Substitutions in an antibody Fv directed at an Alteromonadales orphan protein

A lone tyrosine on a helix was the only aromatic residue in the binding site of this target, an orphan protein from Alteromonadales or possibly one domain of it. All structures and effects described here came from computational prediction, and real binding may differ.

Target sequence: MNLLVSEKCASELKKDNSKITLYEVSQLLQTLEPKTFKSRPDVKKVQDSEQEIYVLKYKSMRMFFTFSKDEDLVLMSTSYN

Starting antibody Fv: VH: EVQLQESGAELMKPGASVKISCKATGYPVKYNVMEWIKQRPGHSLEWIGEILPVLDMIYYNEKVKGKVTFTADASSNTAYMQLSSLTSEDSAVYYCARNPWGKGYWGQGTTLTVSS VL: DIELTQSPATLSVTPGDSVSLSCRASQSVGNNLHWYQQKSHESPRLLIKYASQSVSGIPSRFSGSGSGTDFTLSINSVETEDFGVYFCQQKKTPQSTFGGGTKLDIK

Numbering is sequential along each chain. H: and L: mark the antibody's heavy and light chains, and unprefixed residues belong to the target. Each round was built on and compared with the reference, the best design up to that point.

In round 1, H:lysine 30 to arginine with H:methionine 57 to phenylalanine was predicted to bind worse. H:Lys30 in CDR-H1 had formed a salt bridge with Glu7, and H:Met57 in CDR-H2 had rested against Leu22 and Ser26. A rigid ring may fit there less easily than methionine, but the variant could not be placed reliably and neither substitution was isolated.

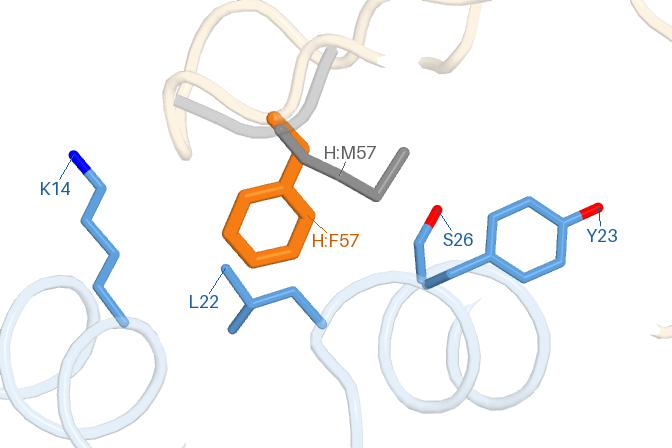
H:methionine 57 to phenylalanine near Leu22, Tyr23 and Ser26, with the old side chain gray, the new one orange and target residues blue. Throughout, dashed lines are the polar contacts of just the one model drawn; some don't hold up in repeat predictions, and the text doesn't count them.

Round 2 combined H:aspartate 56 to tyrosine with L:proline 94 to aspartate and was expected to reduce affinity. The pair removed the charge that bridged to Lys14 and put an acid where CDR-L3 had lain against Tyr23. Either could have mattered, and the binding position became uncertain.

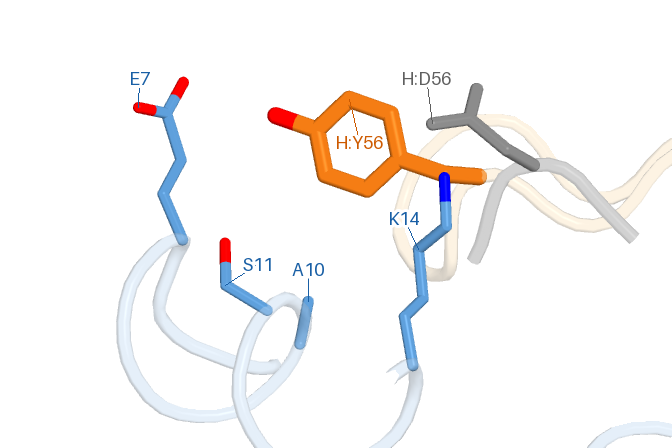
H:aspartate 56 to tyrosine near Ala10 and Lys14.

In round 3, L:proline 94 to arginine was predicted to be damaging. No dependable complex emerged. Proline offers Tyr23 a compact nonpolar ring and stiffens the loop, which probably neither charged replacement could do.

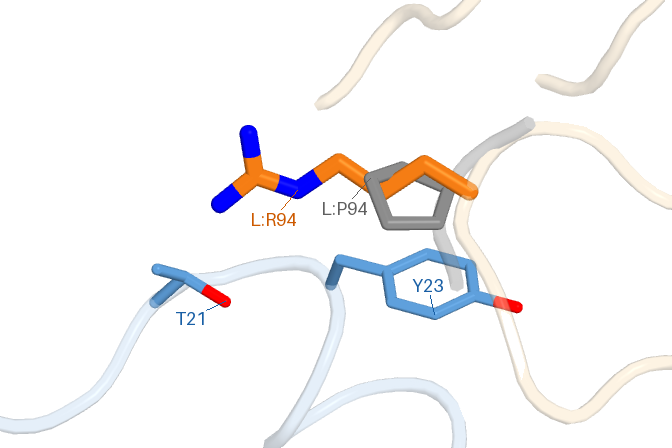
L:proline 94 to arginine near Thr21 and Tyr23.

Round 4, H:leucine 55 to tyrosine with H:tyrosine 59 to leucine, left the antibody less likely to bind, by the model. H:Leu55 had nestled among Ala10, Leu13 and Leu22, while H:Tyr59 had met Tyr23. Crowding at the first position or a lost aromatic pairing at the second was plausible, but the new contacts were unresolved.

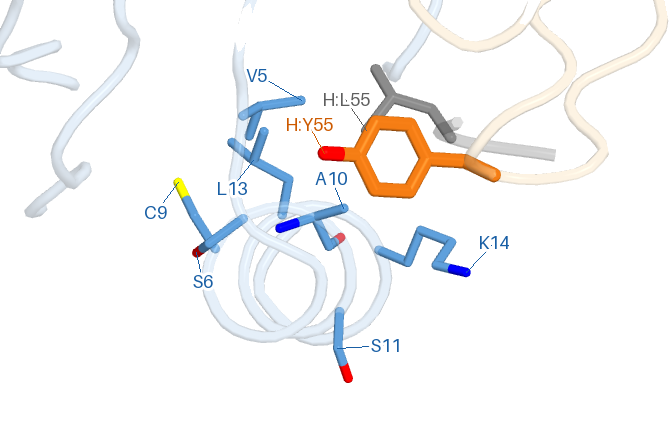
H:leucine 55 to tyrosine, overlaid on the earlier complex, near Ala10, Leu13 and Lys14.

In round 5, H:proline 100 to glutamine was expected to enhance affinity greatly. The CDR-H3 proline had only grazed Gln30, whereas glutamine lay against it and formed a hydrogen bond, probably helped by an amide that can both donate and accept. H:Tyr31 left Val5 for Asn2 and Leu4 and bonded backbone to backbone with Leu3. The Glu7 salt bridge and the contact of H:Leu55 with Leu13 disappeared. This design became the reference.

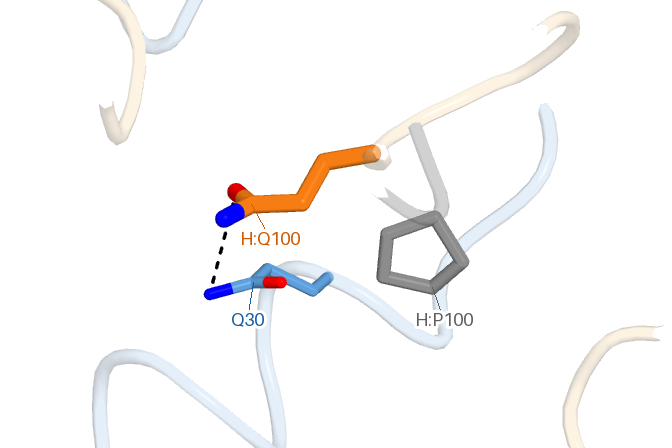
H:proline 100 to glutamine beside Gln30, with the old binder overlaid on the new complex.

Round 6 paired H:valine 33 to alanine with H:leucine 52 to phenylalanine and was predicted to bind better. Leucine had only brushed Leu3 and Ser26, but the ring settled onto Leu3. Alanine stayed marginally in touch with Gln30 and may have made room, although the contributions were not separated. H:Met57 gained Tyr23 and H:Trp101 gained Asn2, while H:Leu55 lost Ala10 and H:Tyr59 lost a hydrogen bond to the Tyr23 backbone. Both substitutions entered the reference.

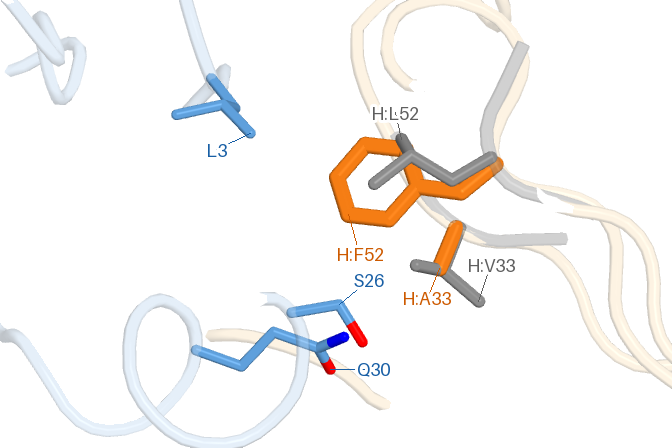
H:leucine 52 to phenylalanine and H:valine 33 to alanine near Leu3, Ser26 and Gln30.

In round 7, L:serine 54 to leucine with L:lysine 92 to glutamate was predicted to be tolerated, without benefit. L:54 made no lasting target contact and L:92 only skimmed Tyr23, before and after. H:Trp101 lost a hydrogen bond to the Leu29 backbone, and the reference was kept.

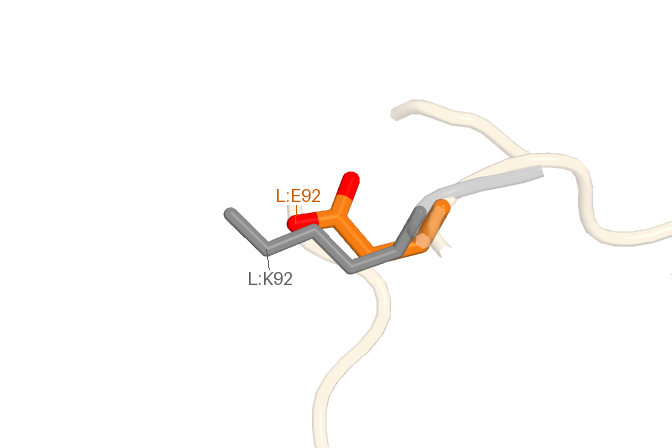
L:lysine 92 to glutamate, with no target residue close enough to show.

Round 8, H:phenylalanine 52 to valine with H:glutamine 100 to aspartate, was expected to reduce affinity sharply. Valine no longer reached Leu3, and the shorter aspartate touched Gln30 without hydrogen bonding to it. H:Tyr31 and H:Trp101 also lost Asn2. Both side chains may have been too short, though their effects could not be apportioned.

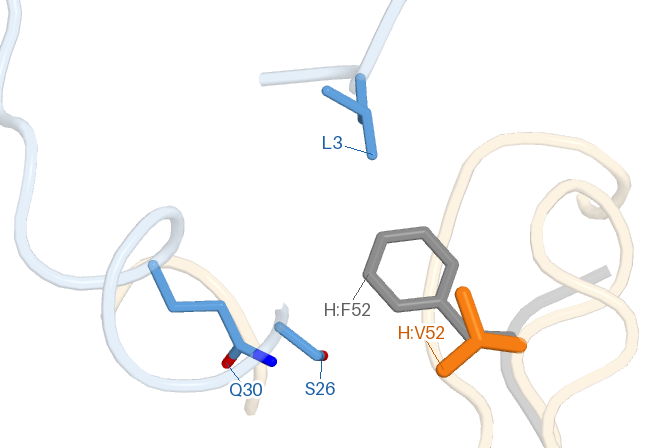
H:phenylalanine 52 to valine near Leu3, Ser26 and Gln30.

In round 9, L:lysine 92 to glutamate alone left predicted affinity essentially unchanged and was not retained. Both residues merely brushed Tyr23, suggesting that charge mattered little at this edge of the interface.

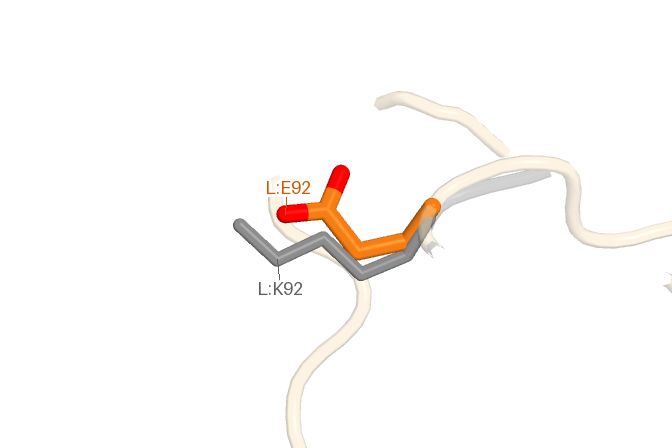
L:lysine 92 to glutamate, with no target residue in drawing range.

Round 10, H:glycine 102 to serine, was predicted to be neutral and was not adopted. Serine, like glycine, scarcely reached Glu33. The neighboring H:Trp101 gained a hydrogen bond to the Met1 backbone but lost contacts with Asn2, Leu3 and Leu29, perhaps an even exchange.

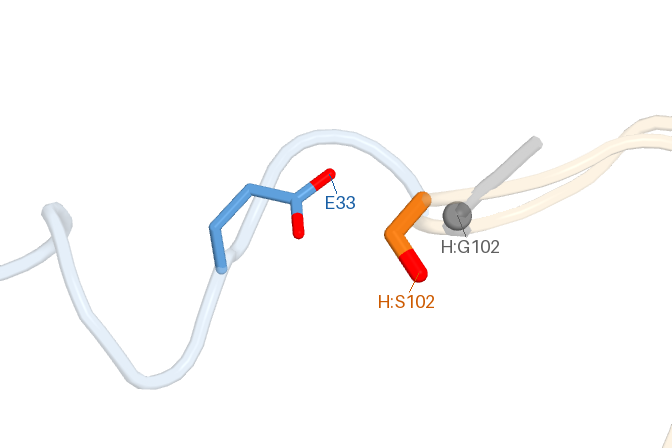
H:glycine 102 to serine near Glu33.

In round 11, H:asparagine 32 to tyrosine made binding far less likely, by the model. Asparagine had hydrogen bonded to Asn2, whereas tyrosine lay against Met1 and bonded to its backbone. H:Arg98 lost its own bond to Met1, and both the H:Tyr31 backbone bond and the H:Leu55 contact with Leu3 vanished. The bulky ring apparently disturbed the grip on the target's N-terminus.

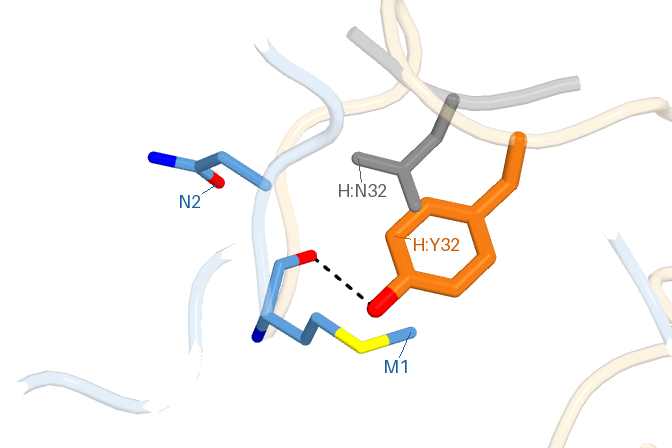
H:asparagine 32 to tyrosine beside Met1 and Asn2.

Round 12 joined H:tyrosine 31 to lysine with L:lysine 91 to arginine and was predicted to bind worse. L:Arg91 preserved the backbone hydrogen bond to Tyr23. H:Lys31 kept the backbone bond to Leu3 but no longer packed against that residue, and H:Trp101 lost Asn2. The missing ring was the likelier cause, though it was not isolated.

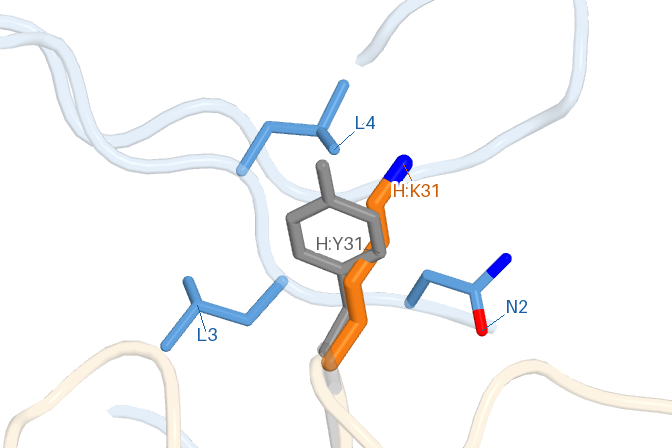
H:tyrosine 31 to lysine near Asn2, Leu3 and Leu4.

In round 13, H:leucine 55 to alanine was predicted to be severely damaging. Leucine had been lying against Leu3 and Ser26, and without it the model found no trustworthy arrangement. A methyl group probably left this largely nonpolar hollow underfilled.

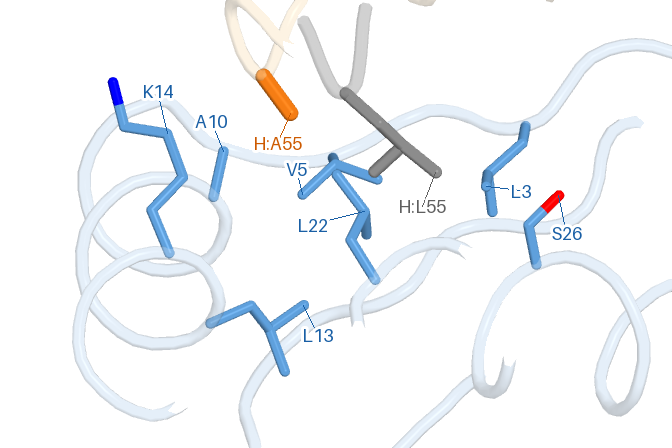
H:leucine 55 to alanine among Leu3, Leu13, Leu22 and Ser26.

Round 14, H:glycine 102 to lysine with L:threonine 93 to glutamine, was predicted to bind about as well as the reference, which stood. Lysine formed a salt bridge with Glu71 but approached the similarly charged Lys35. L:Gln93 lost threonine's backbone hydrogen bond to Tyr23, while H:Tyr59 regained a bond to that residue and H:Trp101 shifted as in round 10. These changes may have cancelled.

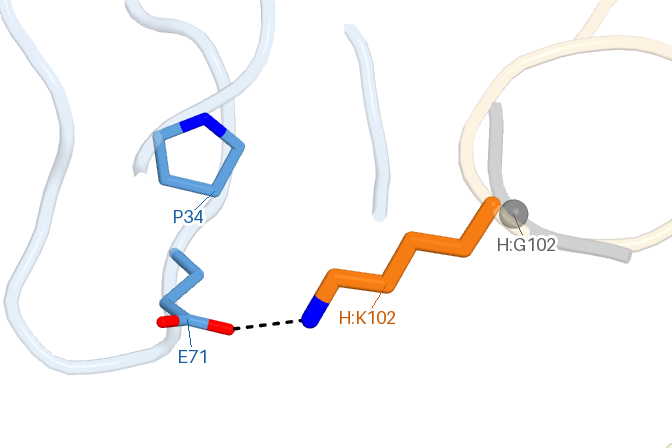
H:glycine 102 to lysine near Pro34 and Glu71.

In round 15, H:tyrosine 31 to aspartate was expected to reduce affinity. The backbone bond to Leu3 and the Asn2 contact survived, but packing against Leu3 and Leu4 did not. A short, charged side chain presumably covered these leucines poorly.

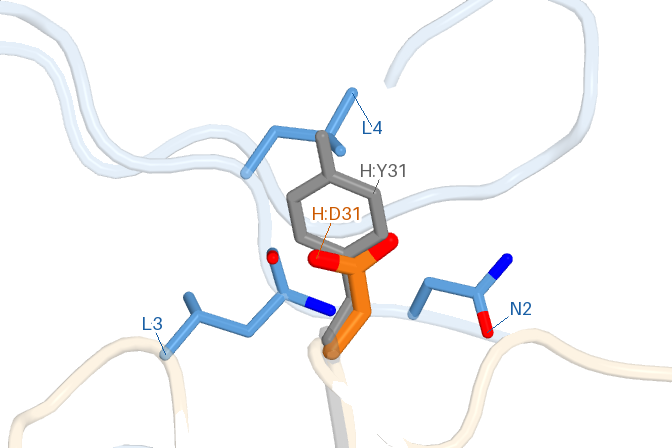
H:tyrosine 31 to aspartate near Asn2, Leu3 and Leu4.

Round 16, H:tyrosine 31 to phenylalanine, was predicted to be tolerated but did not replace the reference. The contacts with Asn2, Leu3 and Leu4 and the backbone bond all persisted. Together with the lysine and aspartate variants, this suggested that the ring mattered and its hydroxyl did not.

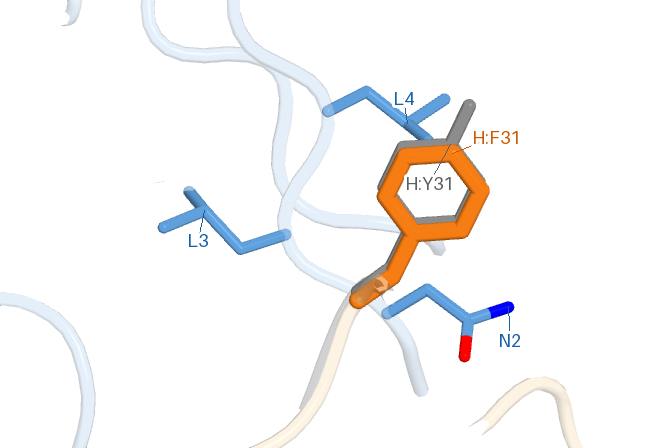
H:tyrosine 31 to phenylalanine near Asn2, Leu3 and Leu4.

In round 17, H:phenylalanine 52 to tyrosine with H:methionine 57 to leucine was predicted to bind much worse. Tyrosine kept Leu3 and added Ser26, but leucine held only Leu22, giving up Tyr23 and Ser26. H:Trp101 lost hydrogen bonds to the backbones of Leu29 and Leu32. Leucine's shorter reach, the added hydroxyl or both could have been responsible.

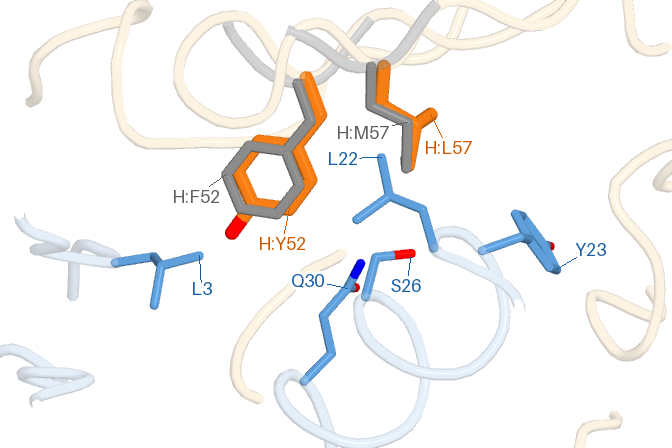
H:methionine 57 to leucine and H:phenylalanine 52 to tyrosine near Leu3, Leu22, Tyr23 and Ser26.

The best design overall was that of round 6, carrying H:Ala33, H:Phe52 and H:Gln100. It was predicted to bind far better than the starting antibody, with moderate confidence in its interface.

Final antibody Fv: VH: EVQLQESGAELMKPGASVKISCKATGYPVKYNAMEWIKQRPGHSLEWIGEIFPVLDMIYYNEKVKGKVTFTADASSNTAYMQLSSLTSEDSAVYYCARNQWGKGYWGQGTTLTVSS VL: DIELTQSPATLSVTPGDSVSLSCRASQSVGNNLHWYQQKSHESPRLLIKYASQSVSGIPSRFSGSGSGTDFTLSINSVETEDFGVYFCQQKKTPQSTFGGGTKLDIK

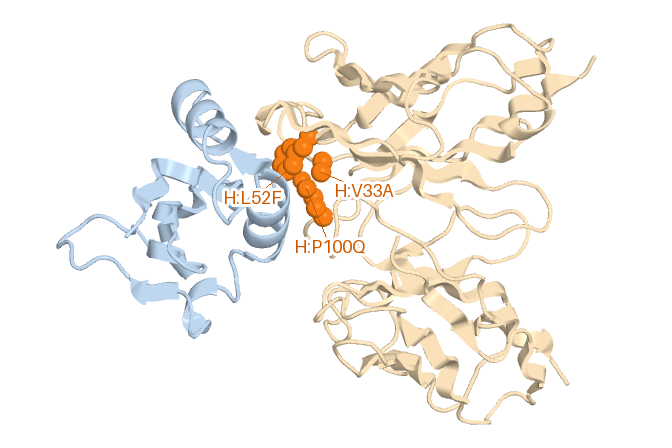
The final complex, with the target pale blue, the antibody pale orange and the substituted side chains as orange spheres.

The predictions favored nonpolar cover for the target's N-terminal strand, from an aromatic ring at H:31, phenylalanine at H:52 (alongside alanine at H:33) and leucine at H:55. They favored neutral amides at H:32 and H:100 as partners for Asn2 and Gln30, and proline at L:94 against Tyr23. H:Met57 and H:Tyr59 on the Tyr23 helix and H:Asp56 opposite Lys14 also appeared worth keeping, although they were changed only in pairs. H:Trp101, never substituted, reached from Met1 to Leu32, and L:Lys49 paired with Glu33. L:54, L:92 and H:102 accepted change without gain. The model disfavored charge at H:31 or L:94, bulk at H:32 and a small side chain at H:55.